# Designing a nanobody against a GIY-YIG domain protein

The target is a GIY-YIG domain-containing protein from Alphaproteobacteria. Its binding site spans β-strands, neighbouring helices and adjoining loops.

Target sequence: MRKPSSPEPAKREWFLYILECAGGRLYTGITLNLETRFEAHISGKGARFTRSYPPERIVFTCSFESRSEAQKAEYAVKRMPAAAKRQMIDEAAEENGLKIWANRKD

Starting nanobody (VHH): EVQLVESGGGLVQPGGSLTLSCAASGFTFSLSKRAWYRQAPGKKRELVAFILRKGFTFYMDSVKGRFTISRDNAKNSVYLQMNSLRAEDTAVYYCAAQSLNGVFSSWGQGTLVTVSS

The predicted pose of the binder on its target:
């Protein structure tokens, strides 16, 4: 079983993630495995939304110790004004360490 | 290595206020997201709030409007102002920091907040 990349003791973590999709659209979800979930979205097996607007990259993640806490965060993020959500994503991208798979590597 | 030290916890009555502080030392130039988590007895650790390097803040619904996270990058410190405290806020509060590259998190040892009449 794949362990999280973290200095903490290994345990199951839930992730909230945001995808940037075709047309600049954003999709928010939760998962136990970011790699597997991203691959499902890319292959068209993730969600109806990401079949209509193909995913391009993961632009934000946050981890939680439980599904319930991740769901609370998902609800809060989905309620964010679009401008605030974009600001959060842009600030996280500038920090490089909060982007997975989509970070520019120079 | 980054060391994080929380302070400011204690016993407070319902409706009261406390300010928590978290000072970072060591390789602090690589820190980005700073956060407060809490763990009540018998519960899993939960996010309270986070703040990004440029100051963007995020709050979980249970504390929104009552708690304020802030940071002072010159002092490598983050703060949590807690107002209108409730018994449900009783927990050990941990500060956390994430490196710029995202490959690790650092945690403090925690500070106890007890809200009791």
């Amino acid at each position: 079983m794949r362990k999280p990349s973290s200095p903490e003791p290994a345990k199951r973590e839930w992730f909230l993630y945001i995808l940037e999709c075709a047309g600049g659209r954003l999709y928010t979800g939760i998962t136990l495995n970011l790699e597997t979930r991203f691959e499902a979205h890319i292959s068209g097996k993730g969600a109806r939304f990401t079949r209509s607007y193909p995913p391009e990259r993961i632009v934000f993640t946050c981890s939680f110790e439980s599904r319930s806490e991740a769901q609370k965060a998902e609800y809060a993020v989905k309620r964010m004004p679009a401008a605030a959500k974009r600001q959060m994503i842009d600030e996280a991208a500038e920090e490089n360490g909060l982007k997975i798979w989509a970070n520019r590597k120079d | 290595e980054v060391q994080l030290v929380e302070s400011g916890g204690g016993l407070v009555q319902p409706g009261g206020s406390l300010t928590l502080s978290c000072a970072a030392s060591g390789f602090t130039f690589s820190l980005s997201k700073r956060a407060w988590y809490r763990q009540a007895p018998g519960k899993k650790r939960e996010l309270v709030a986070f703040i990004l390097r440029k100051g963007f803040t995020f709050y979980m619904d249970s504390v929104k409007g009552r708690f304020t996270i802030s940071r002072d990058n010159a002092k490598n410190s983050v703060y949590l102002q807690m107002n209108s405290l409730r018994a449900e806020d009783t927990a050990v509060y941990y500060c956390a920091a994430q490196s710029l590259n995202g490959v690790f998190s650092s945690w403090g040892q925690g500070t106890l907040v007890t809200v009791s009449s």

All structures and binding outcomes here are computed, not measured. Numbering runs sequentially along each chain rather than following an antibody scheme. Each mutant is built from, and compared with, the best binder so far, called the incumbent.

## Mutant 1: L31→F + K54→R + F104→G

How does L31→F + K54→R + F104→G fare against the starting design?

Result: It is predicted to fare better and becomes the incumbent.

In CDR2, R54 keeps lysine's salt bridge to target E94 and packing against target E91, adding a backbone hydrogen bond to the latter. Binder F31 just grazes target E95, while position 104 has no steady contact before or after. The pose also shifts, so no single mutation earns the credit.

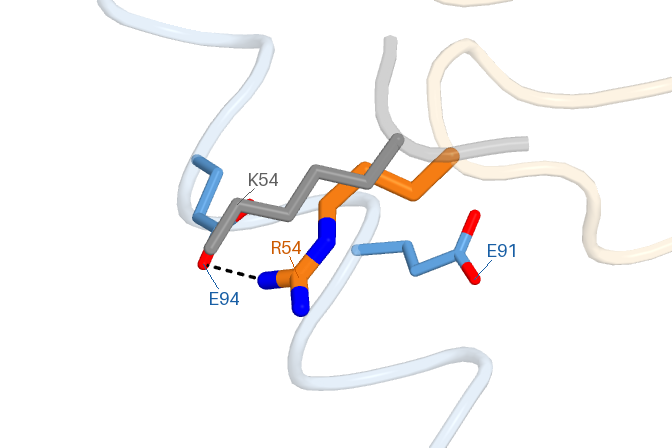
K54→R beside target E91 and E94, with the old side chain gray, the new one orange and target residues blue. Here and below, any dashes link polar atoms that lie close in one sampled model; the text counts only contacts that most of the models share.

## Mutant 2: N101→F + V103→A

Is N101→F + V103→A enhancing, neutral or detrimental for predicted affinity?

Result: Detrimental. The incumbent stays.

In CDR3, N101 only brushes the target, whereas F101 rests against target T61, N96 and I100. Binder position 103 remains out of contact, and binder F58 loses target A73. These contacts do not clearly explain the decline.

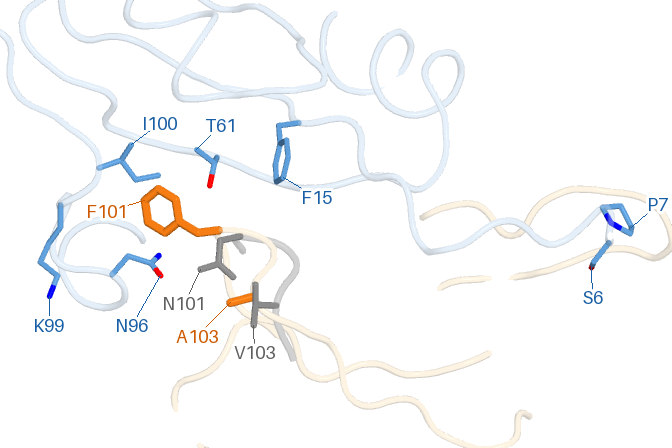
N101→F + V103→A near target F15, T61, N96 and I100.

## Mutant 3: F29→S + S99→R + N101→F

Does F29→S + S99→R + N101→F strengthen the binder's hold?

Result: Yes, predicted binding strengthens, and all three mutations carry forward.

The pose shifts, and F101 now nestles among target V59, F60, T61, A92, E95, G97 and L98, a largely nonpolar patch suited to an aromatic ring. Binder position 99, previously unengaged, forms a salt bridge with target E95, which also hydrogen-bonds to the CDR3 backbone. Binder position 29 stays off the interface. Since mutant 2 also carries F101, its value appears to depend on the accompanying mutations and pose.

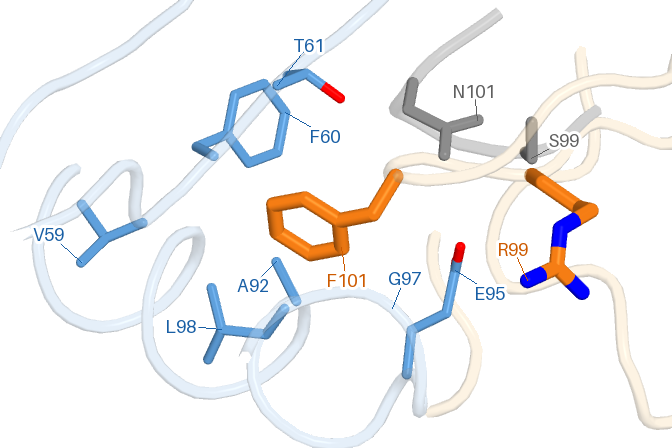
N101→F + S99→R near target F60, T61, A92 and E95, with the old binder overlaid on the new pose.

## Mutant 4: L52→R + F58→M

Compared with the incumbent, does L52→R + F58→M improve binding?

Result: No, predicted binding declines sharply, and the pair is dropped.

In the incumbent's CDR2, L52 lies against target E91, and F58 covers target A76, V77 and M80. The mutant cannot be placed reliably, so its contacts are unknown. A long, charged arginine may fit poorly in leucine's space.

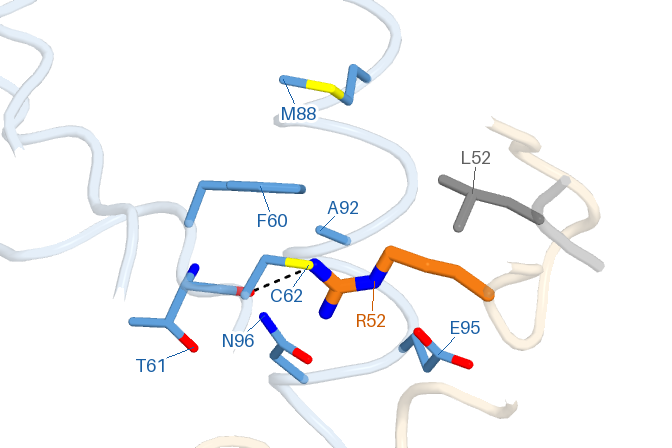
L52→R near target F60, M88, A92 and E95.

## Mutant 5: R54→N + F101→L

Consider R54→N + F101→L. Does it raise, lower or preserve binding?

Result: It greatly lowers predicted binding. The incumbent stays.

Neutral N54 hydrogen-bonds to the backbone of target Q87 but gives up the salt bridge to target E94. Binder L101 still meets target F60, T61 and A92, yet no longer reaches V59, G97 or L98. Lost charge pairing and reduced nonpolar coverage could both contribute.

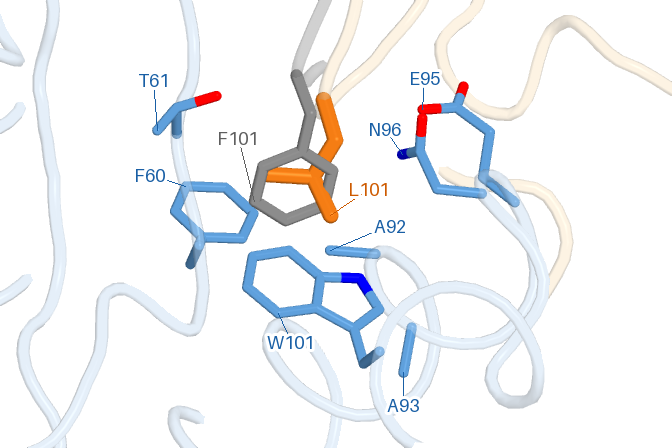
F101→L near target F60, T61, A92 and E95.

## Mutant 6: R53→Y + F56→Y + R99→N

How does R53→Y + F56→Y + R99→N fare against the incumbent?

Result: It is predicted to fare far worse and is set aside.

No dependable pose emerges. In the incumbent, F56 sits against target M80, A84, Q87 and M88, where an added hydroxyl may be hard to bury. Binder R53 skims target E91 and E94, and binder R99 pairs with target E95, so replacing both removes positive charge beside an acidic helix.

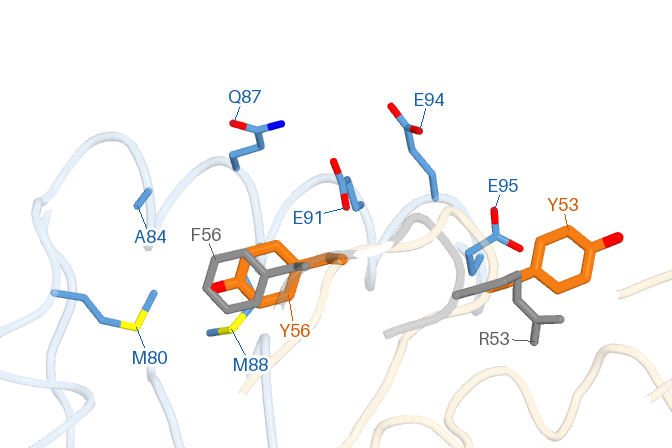
F56→Y + R53→Y near target M80, M88, E91 and E94.

## Mutant 7: L52→I + R54→D + F101→R

Is L52→I + R54→D + F101→R enhancing, neutral or detrimental?

Result: Strongly detrimental to computed affinity. None is kept.

The pose shifts, leaving all three new residues with only glancing contacts. Binder D54 loses the salt bridge to target E94 and brings negative charge toward the acidic helix. Binder R101 forfeits the ring's broad packing, plausibly because charge suits that nonpolar patch poorly.

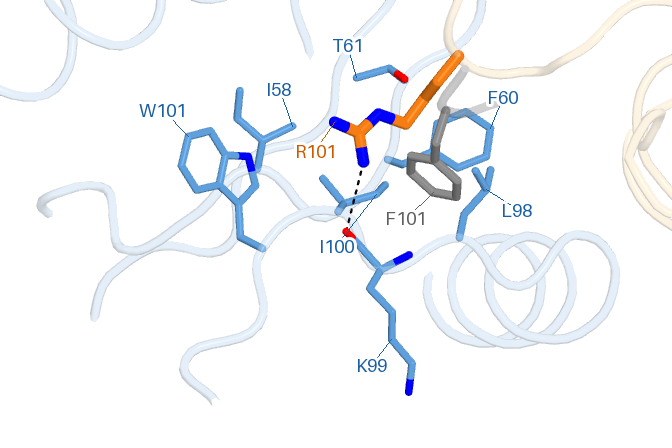
F101→R near target F60, T61 and L98.

## Mutant 8: S32→L + G55→L + S106→T

Does S32→L + G55→L + S106→T strengthen the binder's grip?

Result: No, modelled binding gets much weaker. The incumbent remains.

In CDR1, S32 hydrogen-bonds to target E95, which a leucine side chain cannot do. Binder G55 lies at the edge of target E91, where bulk may crowd the loop, while binder S106 has no steady contact. Without a trustworthy mutant pose, these explanations are tentative.

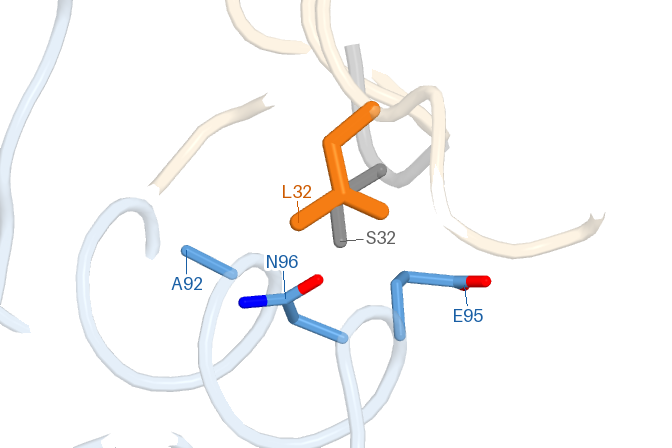
S32→L near target A92, E95 and N96.

## Mutant 9: K33→L + F58→V

Compared with the incumbent, does K33→L + F58→V improve binding?

Result: Yes, predicted binding improves, giving a new incumbent.

Binder L33 touches target C62 as lysine does. The smaller V58 trades firm packing for light contact with target A76, M80 and M88. As the pose shifts, framework E46 leaves the like-charged target E69, which instead packs with binder Y37 and forms a salt bridge with binder R45. The gain may come from this better charge matching.

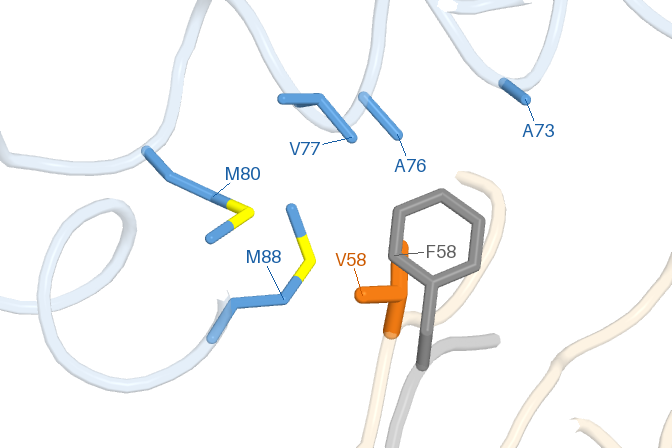
F58→V near target A76, V77, M80 and M88.

## Mutant 10: L52→Y + G55→K + F56→S

Consider L52→Y + G55→K + F56→S. Does it raise, lower or preserve binding?

Result: It lowers predicted binding steeply and is discarded.

Serine removes the ring that spans target M80, A84, Q87, M88 and E91. Binder positions 52 and 55, both in light contact beforehand, gain bulk. Either lost packing or crowding could be responsible, but the mutant's pose is too uncertain to tell.

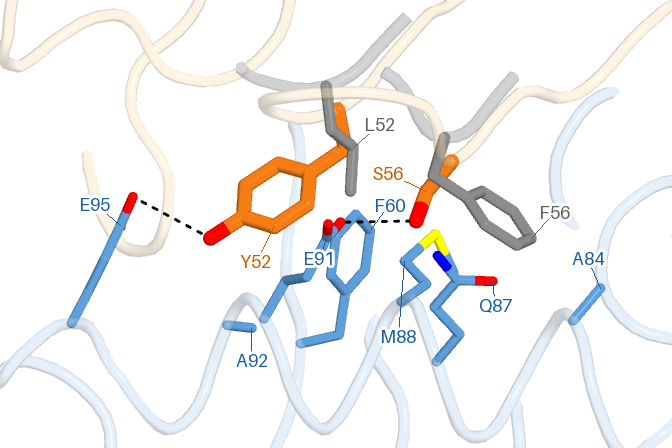
F56→S + L52→Y near target F60, A84, M88 and E91.

## Mutant 11: Y59→I + G104→K

How does Y59→I + G104→K fare against the incumbent?

Result: It is predicted to fare much worse. Neither mutation stays.

Binder position 59 loses a faint contact with target A76, as does position 104 with target E13 and S63. Binder F101 also loses its backbone hydrogen bonding to target T61, though binder L100 gains a bond there, and binder S105 releases target E65. This suggests a disturbed CDR3 backbone.

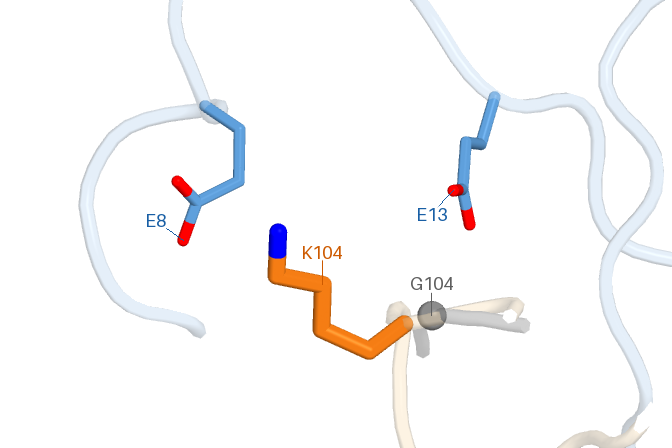
G104→K near target E8 and E13.

## Mutant 12: F56→Y + G102→S

Is F56→Y + G102→S enhancing, neutral or detrimental?

Result: Severely detrimental to predicted affinity. The incumbent holds.

The mutant has no reliable pose. Tyrosine again adds a hydroxyl to the ring facing target M80 and M88. Binder G102 makes a backbone hydrogen bond to target S63, and serine may hinder the loop shape this requires. The two effects cannot be separated here.

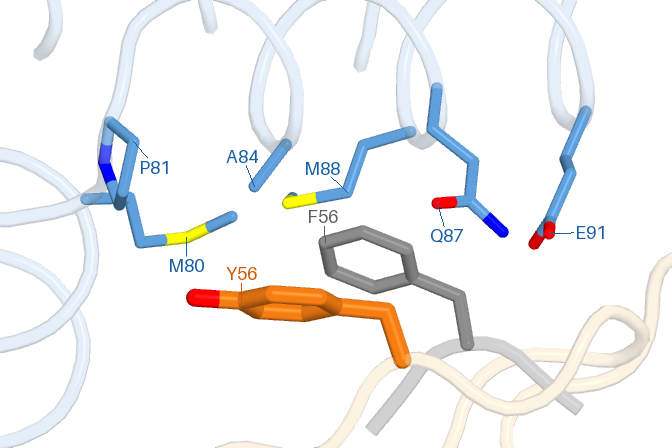
F56→Y near target M80, A84, Q87 and M88.

## Mutant 13: R54→N + V103→N + G104→Y

Does R54→N + V103→N + G104→Y strengthen the binder's hold?

Result: No, computed binding gets far weaker, and none carries forward.

Binder N103 keeps valine's contact with target F15 and adds a hydrogen bond to target E13, while Y104 finds no steady partner. However, N54 loses the salt bridge to target E94, and the shifted pose separates binder S32 from target E95 and binder R45 from target E69. These losses probably outweigh the gains.

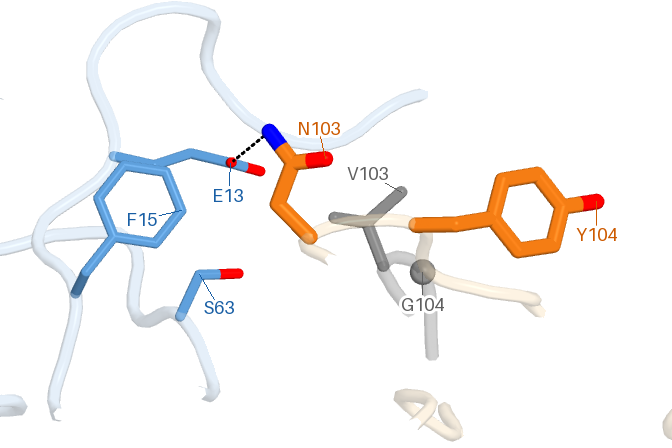
V103→N + G104→Y near target E13, F15 and S63.

## Mutant 14: S30→G + T57→A + V103→A

Compared with the incumbent, does S30→G + T57→A + V103→A improve binding?

Result: Yes, predicted binding improves, and all three are kept.

Binder positions 30 and 57 make no steady contact before or after, and A103 still leans on target F15. Elsewhere, binder L52 settles against target F60, M88 and E91. Smaller residues may let the loops seat more closely, though no individual contribution is isolated.

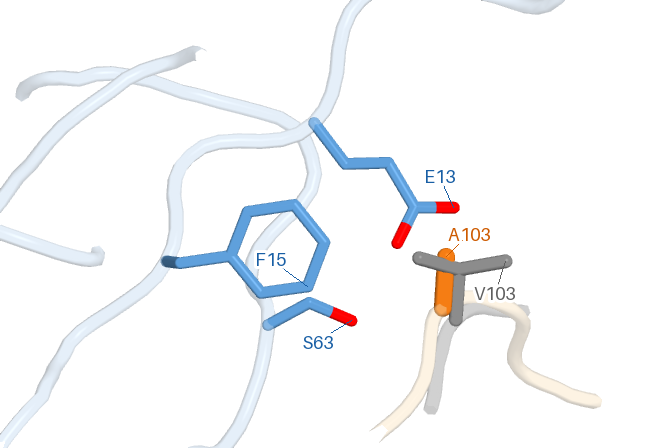
V103→A near target E13, F15 and S63.

## Mutant 15: G102→S + A103→S + G104→S

Consider G102→S + A103→S + G104→S. Does it raise, lower or preserve binding?

Result: It lowers predicted binding. The incumbent stays.

Binder S103 retains contact with target F15, but positions 102 and 104 lose their backbone hydrogen bonds to target S63 and E13, respectively. Glycine allows backbone angles that serine disfavors, which may explain these losses.

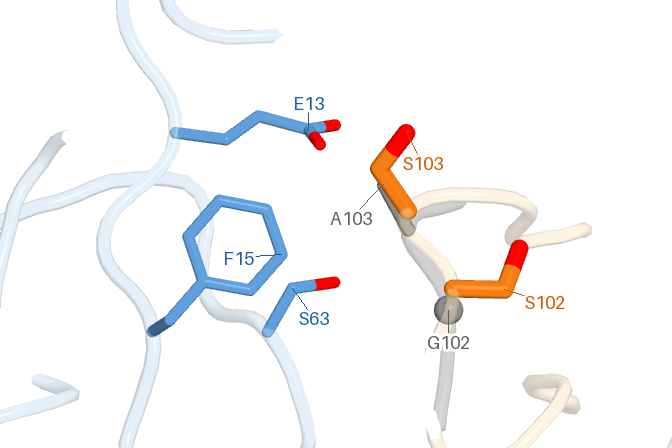
A103→S + G102→S near target E13, F15 and S63.

## Mutant 16: Q98→Y + R99→K

How does Q98→Y + R99→K fare against the incumbent?

Result: It is predicted to fare far worse and is dropped.

In the incumbent, Q98 hydrogen-bonds to the backbone of target S63, while R99 now only brushes target T61, C62 and S63. Bulky tyrosine may disrupt this fit along the strand, but no credible mutant pose is available to check.

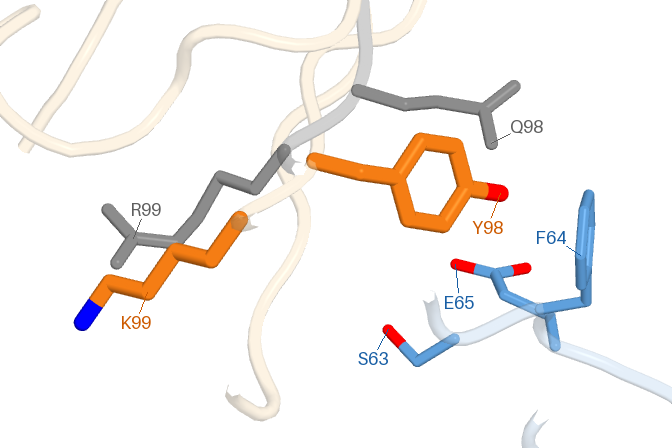
Q98→Y + R99→K near target S63, F64 and E65.

## The resulting design

The overall best is mutant 14, which has a confidently modelled interface and is predicted to bind far better than the start. It carries F29→S + S30→G + L31→F + K33→L + K54→R + T57→A + F58→V + S99→R + N101→F + V103→A + F104→G.

Final sequence: EVQLVESGGGLVQPGGSLTLSCAASGFTSGFSLRAWYRQAPGKKRELVAFILRRGFAVYMDSVKGRFTISRDNAKNSVYLQMNSLRAEDTAVYYCAAQRLFGAGSSWGQGTLVTVSS

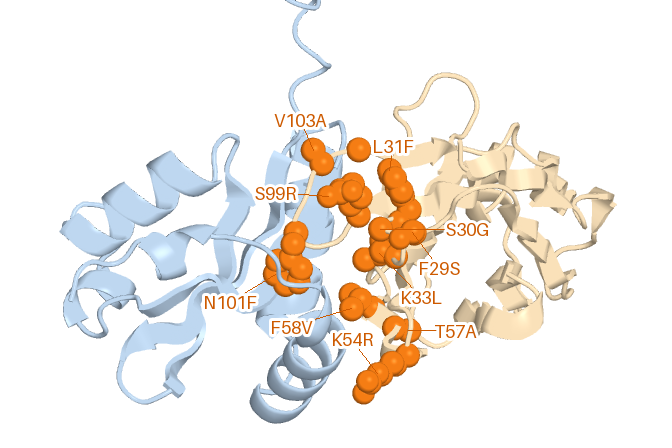
The final complex, with the target pale blue, the binder pale orange and side chains that differ from the start as orange spheres.

## What this target wants

Because every mutant combines mutations, preferences at single positions are inferences. The predictions favor two phenylalanine anchors on the binder: F56 against target M80, A84 and M88, and F101 against target V59, F60, A92 and L98. Binder L52 and L100 add nonpolar packing around target F60 and A92.

They also favor positive partners for the target's glutamates: binder R45 for E65 and E69, R53 for E95, and R54 for E94. Binder S32 and Q98 supply hydrogen bonds, while a small, flexible G102–A103–G104 stretch fits against target S63, F15 and E13.

The predictions disfavor combinations that add polarity at binder position 56, replace F101, remove the positive charge at 54, enlarge 32, 52, 55 or 98, or put side chains on the glycines at 102 and 104.